An exposed β-strand edge poses a double chemical problem: its backbone amides and carbonyls need hydrogen-bond partners, and the side chains around it need a surface of matching shape. The site considered here, on dynein light chain from Eimeriidae, offers such an edge, flanked by aromatic and aliphatic residues.

Target sequence: MFPDEVQRDEHQALQYTLYKDAKVMIPPDMPDYMLDYAIAKAKDLLEGSTGLDNQAVATALKRDMDEQWQPCWHVTVGQNFASYVVHQKRRFVYFSINKTSFLVYKAQ

Starting minibinder, 64 residues: MIEVEQLDDRRYRVEANGEVYELEKPEGFRAERQEFPDGSLLLLIYREVDDEFRIAAIASFSPQ

Predicted structure:
Amino acid sequence: MFPDEVQRDEHQALQYTLYKDAKVMIPPDMPDYMLDYAIAKAKDLLEGSTGLDNQAVATALKRDMDEQWQPCWHVTVGQNFASYVVHQKRRFVYFSINKTSFLVYKAQ
Amino acid sequence: MIEVEQLDDRRYRVEANGEVYELEKPEGFRAERQEFPDGSLLLLIYREVDDEFRIAAIASFSPQ
């Protein structure tokens, strides 16, 4: 294991019914109301039974976040991914709904 | 299968489902590996500043 037992922020992953019991995530760096909105929207997009792929879901969520809280949001959606990140303070979250992971953050 | 290997002080290699990813850890950053009950894995490259995390890279992998 390469993580050491350093002091972790006691801020827990969200305890909303939108999270399954499948996650211990990094604590979100995002206001609760904004995080609640992002999760709710992601869930609505996934429930769209029109066969949206992960890129389409990411595009839709990014556009919605830009409308709600100004550009430029970055959204990655998928089962496997790796990404470098530069994010604004309080504008970063990682969460999963079912087996789909969402990386959502706002760049400068 | 998800395998994580530290190549050196600054690089990590992740192999998942036949795909290979590499992440660089800048000096002063830490790497944290979190495994979840569903078998998924998160690799986080971050630093702590006044009880806040600053993320430089993230990799997320689900077993299938």
């Amino acid at each position: 294991m390469f993580p050491d037992e350093v002091q972790r922020d006691e801020h827990q992953a969200l305890q909303y019914t939108l999270y399954k019991d499948a996650k211990v995530m990094i604590p979100p760096d995002m206001p609760d109301y904004m995080l609640d909105y992002a999760i709710a929207k992601a869930k609505d997009l996934l429930e769209g039974s029109t066969g949206l792929d992960n890129q389409a879901v990411a595009t839709a969520l990014k556009r919605d976040m830009d409308e709600q809280w100004q550009p430029c949001w970055h959204v990655t959606v998928g089962q496997n991914f790796a990404s470098y990140v530069v994010h604004q303070k309080r504008r970063f979250v990682y969460f999963s709904i079912n087996k789909t992971s969402f990386l959502v953050y706002k760049a400068q | 299968m998800i395998e994580v290997e530290q190549l050196d002080d600054r690089r990590y290699r992740v192999e998942a489902n036949g795909e290979v990813y590499e992440l660089e850890k800048p000096e002063g950053f830490r790497a944290e590996r979190q495994e979840f009950p569903d078998g998924s894995l998160l690799l986080l490259i971050y630093r702590e500043v006044d009880d806040e995390f600053r993320i430089a890279a993230i990799a997320s992998f689900s077993p299938q």

The binder's sixth strand pairs with the target backbone between Gln79 and His87, while its third, fourth and fifth strands add side-chain packing. Each variant is compared with its parent, the best design up to that point. All structures and binding effects described here come from computation, and none has been measured.

The first variant combines L43F, in strand 5, with E48K. Neither original residue keeps steady contact with the target. The pair is predicted to be tolerated, without gain, so the parent stays. The new side chains make no steady contact either, which probably explains the indifference.

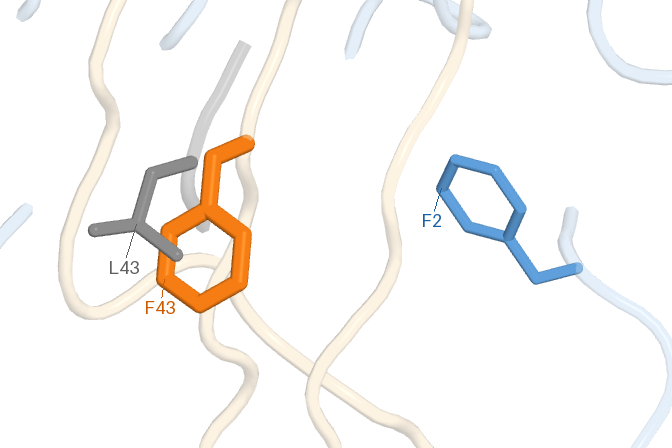
L43F near target Phe2, with the old side chain gray, the new one orange and target residues blue. The close-ups each come from a single predicted structure, whose polar contacts are dashed; some don't hold up in repeat predictions, and the text doesn't count them.

Next come L23F and F53Y. Binder Leu23, in strand 3, packs on target Ala82 and Tyr84, while Phe53 only grazes target Pro27, Asp29 and His87. This variant is expected to be a weaker binder. Phe23 keeps Ala82 but loses Tyr84, as does its neighbour Glu24, and Tyr53 finds no steady partner. A rigid ring may fit here less well than leucine.

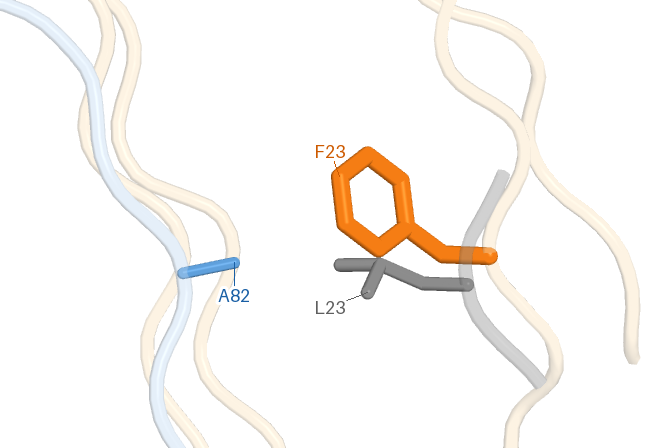
L23F beside target Ala82, with the old binder laid onto the new pose.

Y12I replaces a strand 2 residue without steady contact, and S60A removes a strand 6 hydroxyl that hydrogen-bonds to target Tyr94 and Ser101. The modelled interface is about as good as before, and the parent is retained. Ala60 preserves the backbone bond to target Phe81 and the packing on Phe81 and Tyr94, while Ile12 reaches target Phe2. The hydroxyl seems dispensable, unless new contacts offset its loss.

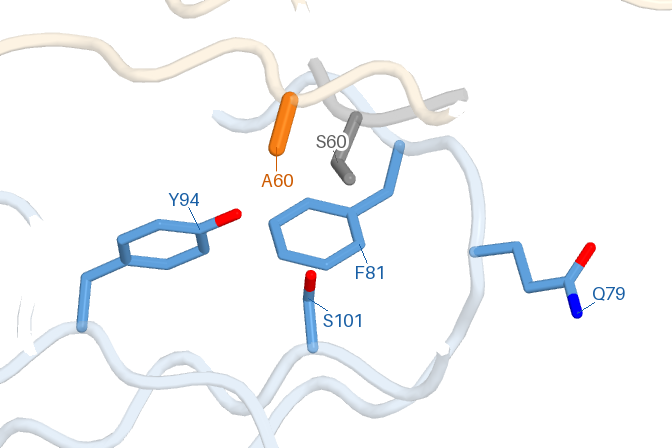
S60A among target Gln79, Phe81, Tyr94 and Ser101.

Y12I now appears with L42F, in strand 5, where the binder's leucine packs on target Tyr94. The modelled interface deteriorates sharply, and no reliable arrangement of the chains emerges. Since Y12I was tolerated in the previous variant, suspicion falls on the bulk of Phe42.

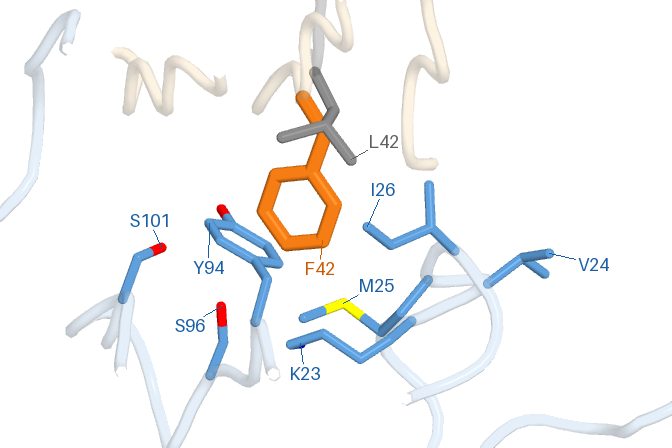
L42F with target Met25, Ile26 and Tyr94, overlaid on the earlier design's pose.

Q34L alters a binder residue that brushes target Met25 and Ile26. Its partner, I58K, alters one that packs on target Tyr94 and Leu103 and pairs its backbone with Ser83. Together they are predicted to be severely damaging, leaving the binder's placement uncertain. Burying a lysine's charge among hydrophobic groups is the likelier cause.

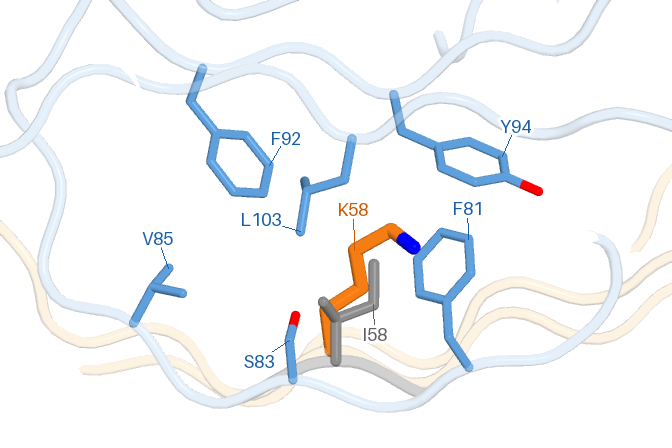
I58K amid target Phe81, Val85, Phe92, Tyr94 and Leu103.

F36M and F61K remove binder rings that lie against target Met25 and Asn80, respectively. A much weaker binder is expected, with no dependable model of the complex. Flexible chains may replace flat packing surfaces poorly, though the two effects cannot be separated.

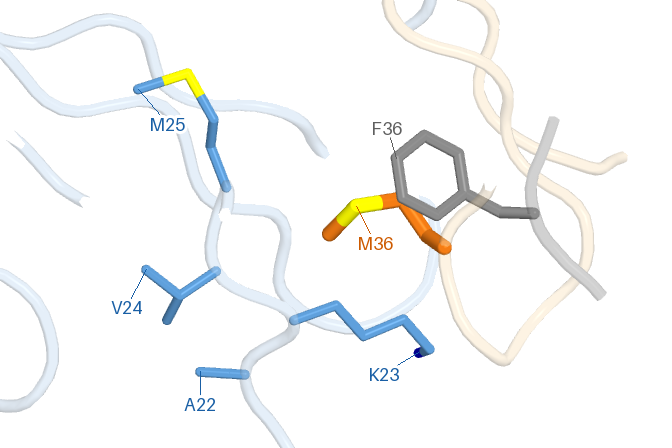
F36M next to target Lys23, Val24 and Met25.

Consider E35R with F53R. Binder Glu35, in strand 4, has no steady partner, and Phe53 lies at the fringe near target Pro27, Asp29 and His87. The modelled interface improves, and this variant becomes the parent. Arg35 packs on target Glu10, Arg53 just reaches His87, and other binder residues engage target Phe2 and Glu5. Added positive charge may suit the target's acidic N-terminal segment.

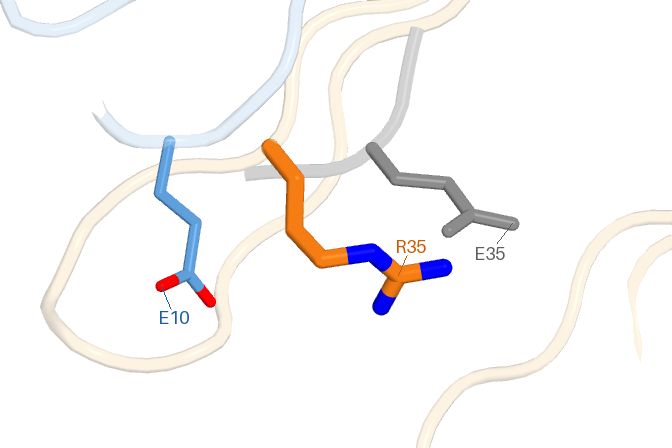
E35R with target Glu10.

Y21F removes a hydroxyl from a strand 3 ring that, in this parent, lightly touches target Asn80, Phe81 and Ala82. A59G removes a methyl group resting on that same Ala82. The combination is predicted to be advantageous, and both changes are carried forward. Phe21 now packs on all of that stretch, while Gly59 makes only faint contact. Trimming both side chains plausibly lets the ring settle closer.

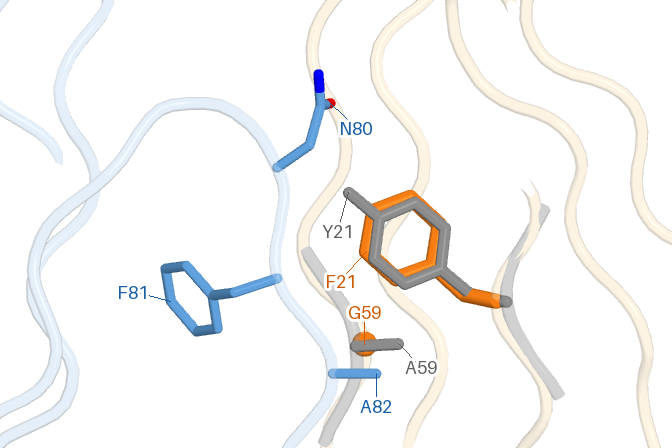
Y21F and A59G against target Asn80, Phe81 and Ala82.

A57Y and S60H enlarge two residues of the pairing strand. Binder Ala57 rests on target Tyr84, and Ser60 sits against target Phe81, Tyr94 and Ser101. The result is expected to be a far weaker binder, and it cannot be placed with confidence. Position 60 accepted alanine, so crowding at either position is more plausible than the missing hydroxyl.

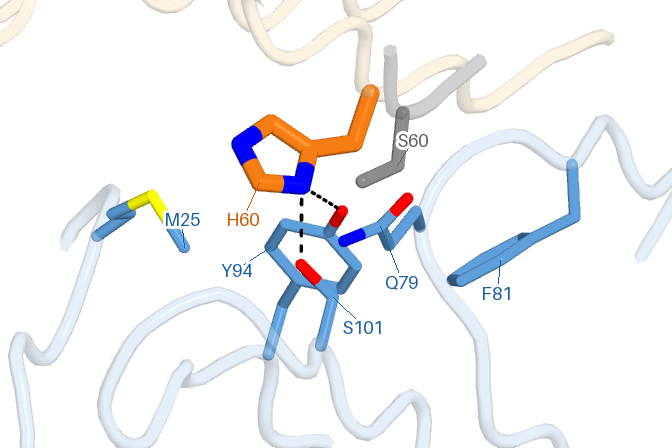
S60H among target Met25, Phe81, Tyr94 and Ser101.

L23Y revisits the binder leucine on target Ala82 and Tyr84. I55V shortens a residue that packs on target Phe92 and bonds through its backbone to His87. The modelled interface deteriorates greatly, yielding no trustworthy pose. A ring at 23 may again fit badly, and valine may fall short of Phe92.

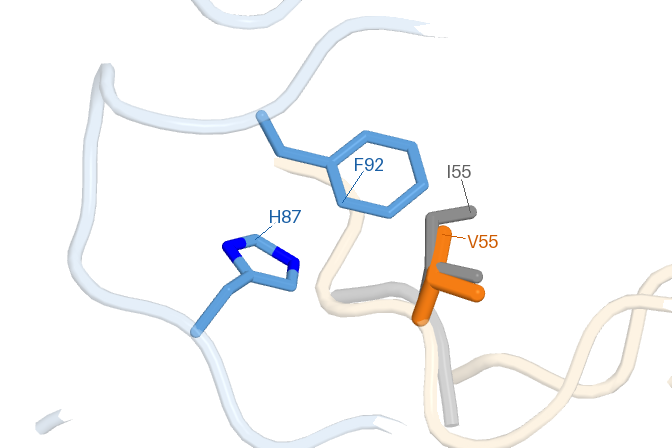
I55V beside target His87 and Phe92.

The same leucine changes in L23K, accompanied by A31N in strand 4, where the parent's backbone pairs with target Asp4 and Val6. Heavy damage is predicted, and the binding mode is unresolved. Every replacement of Leu23 has accompanied a setback, suggesting a preference for its branched, nonpolar shape, though none was tested alone.

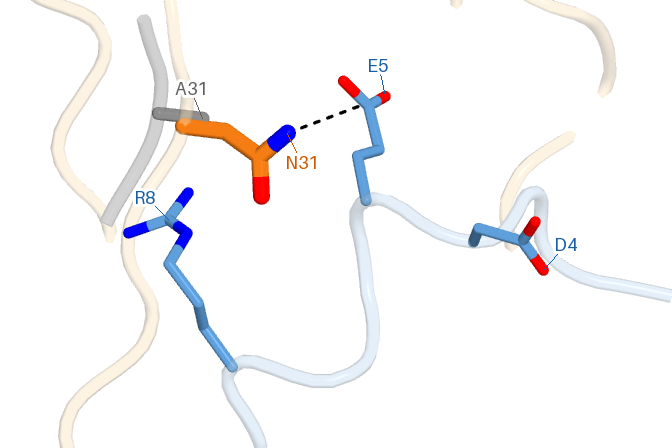
A31N near target Asp4, Glu5 and Arg8.

F21L removes the binder ring covering target Asn80 to Ala82. E32D shortens a glutamate that packs on target Val6 and forms a salt bridge with Arg8. This variant is expected to be a much weaker binder. Leu21 merely brushes Ala82, Asp32 loses steady contact, and nearby contacts with target Phe2 and Glu5 disappear. Both replacements appear to lack reach.

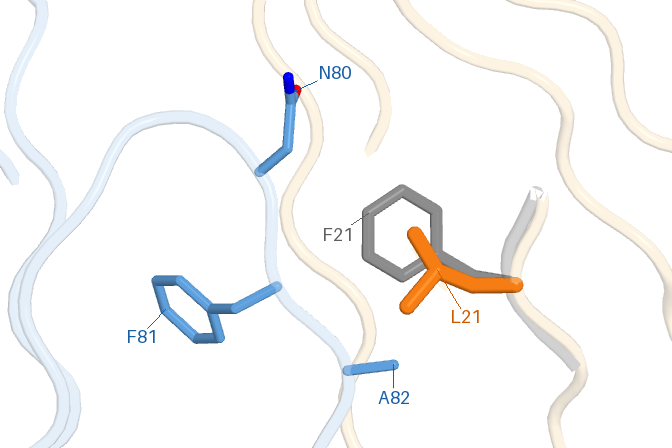
F21L with target Asn80, Phe81 and Ala82.

R33S replaces a strand 4 arginine that forms a salt bridge with target Glu5 and backbone bonds with Val6 and Arg8. S62T adds a methyl group where the pairing strand meets target Gln79 and Asn80. The modelled interface improves, giving a new parent. Thr62 keeps the hydrogen bonds and also packs on target Lys99, while Ser33 trades the arginine's contacts for target Phe2. Threonine's preference for strands may help, but the contacts do not show why losing the salt bridge is affordable.

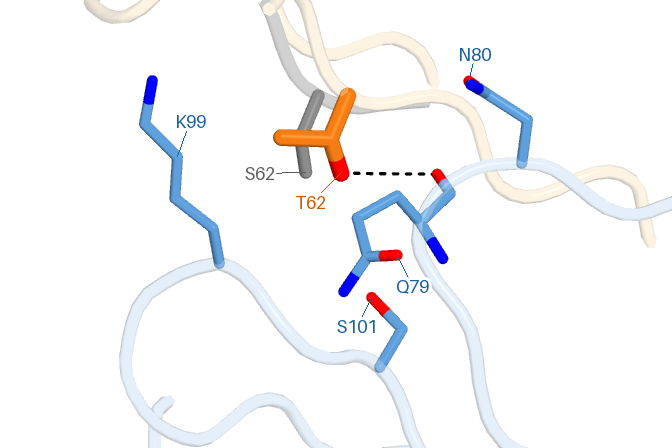
S62T among target Gln79, Asn80, Lys99 and Ser101.

Q6M changes a strand 1 residue lying on target Phe2, and F61T replaces the binder ring on target Asn80. The pair is predicted to be very damaging, with no convincing placement. As with the earlier lysine, losing the aromatic surface at 61 is a possible cause.

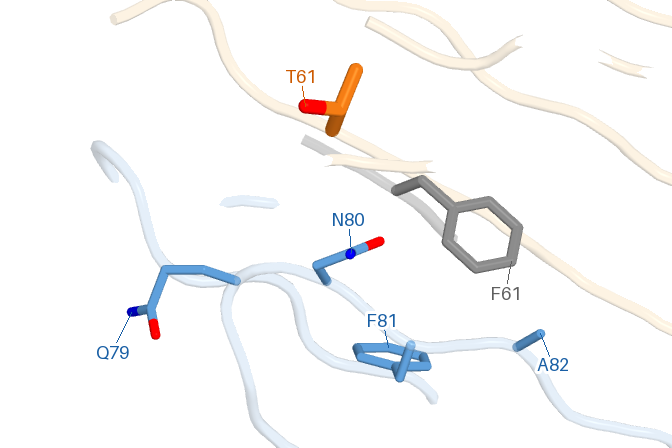
F61T alongside target Gln79, Asn80, Phe81 and Ala82.

In A16L with A56E, one binder alanine, in strand 2, grazes target Asn80, and the other pairs its backbone with target Val85. The modelled interface deteriorates markedly. Leu16 gains packing on Asn80 and Glu56 keeps its backbone pairing, but binder Phe21 loses Asn80 and Phe81, and Ile55 loses its bond to His87. The larger side chains may displace useful neighbours.

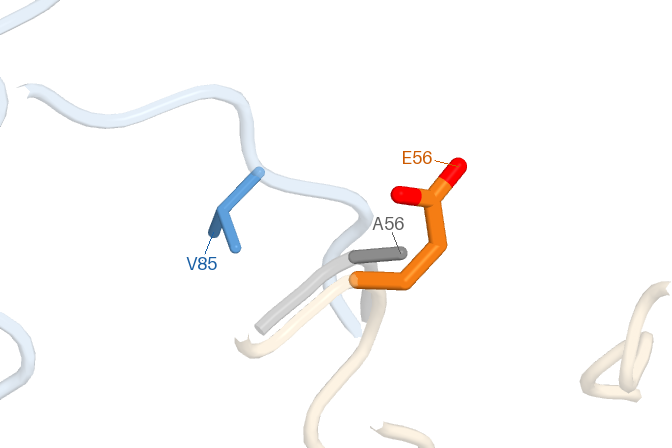
A56E beside target Val85.

E19H changes a strand 3 residue in slight contact with target Asn80, while A57M extends the alanine on target Tyr84. A considerably weaker binder is expected. His19 has no steady partner. Met57 still touches Tyr84, but binder Leu23 no longer does, and Phe21 loses target Ala82. Bulk at 57 may push strand 3 away, consistent with the tyrosine variant.

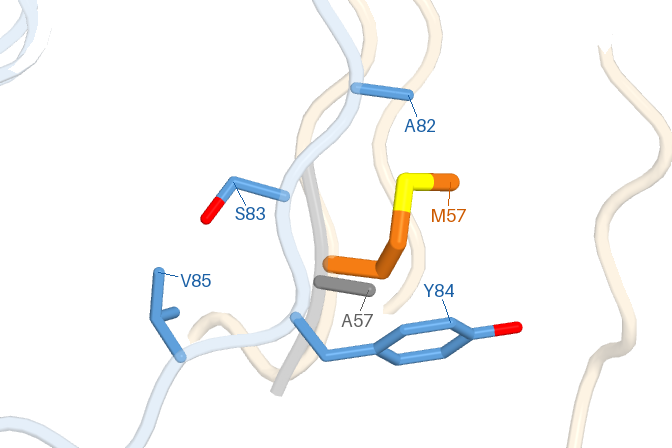
A57M with target Ala82, Ser83, Tyr84 and Val85.

The best design carries Y21F, R33S, E35R, F53R, A59G and S62T. Its interface is modelled with confidence, and it is expected to be a far stronger binder than the starting design.

Final sequence: MIEVEQLDDRRYRVEANGEVFELEKPEGFRAESQRFPDGSLLLLIYREVDDERRIAAIGSFTPQ

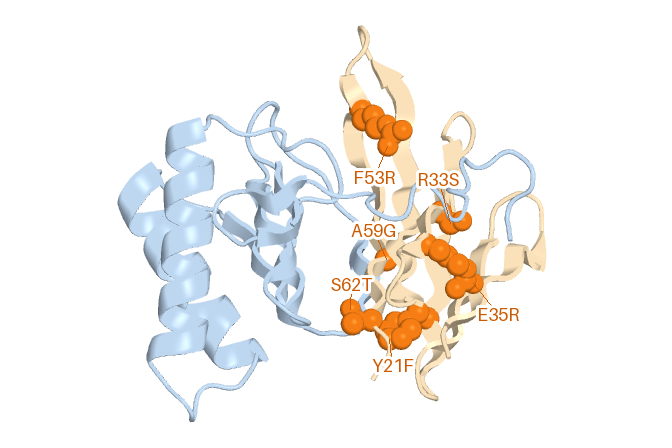
The final complex, with the target pale blue, the binder pale orange and the changed side chains as orange spheres.

For this target, the predictions favor a binder strand paired along Gln79 to His87, with closely fitted side chains. On one side, binder Leu42, Ile55 and Ile58 supply branched hydrophobic groups to target Phe92, Tyr94 and Leu103, while position 60 stays small. On the other, binder Phe21, Leu23 and Phe61 cover target Asn80 to Tyr84, assisted by small residues at 57 and 59. Binder Phe36 lies on target Met25, and Thr62 finishes the pairing. Contacts with the target's N-terminal segment shift between variants and are a less certain guide.

Because the changes came in pairs, these preferences remain inferences. The predictions favor avoiding charge at binder positions 23, 56 and 58, extra bulk at 42, 57 and 60, and loss of the rings at 21 and 61.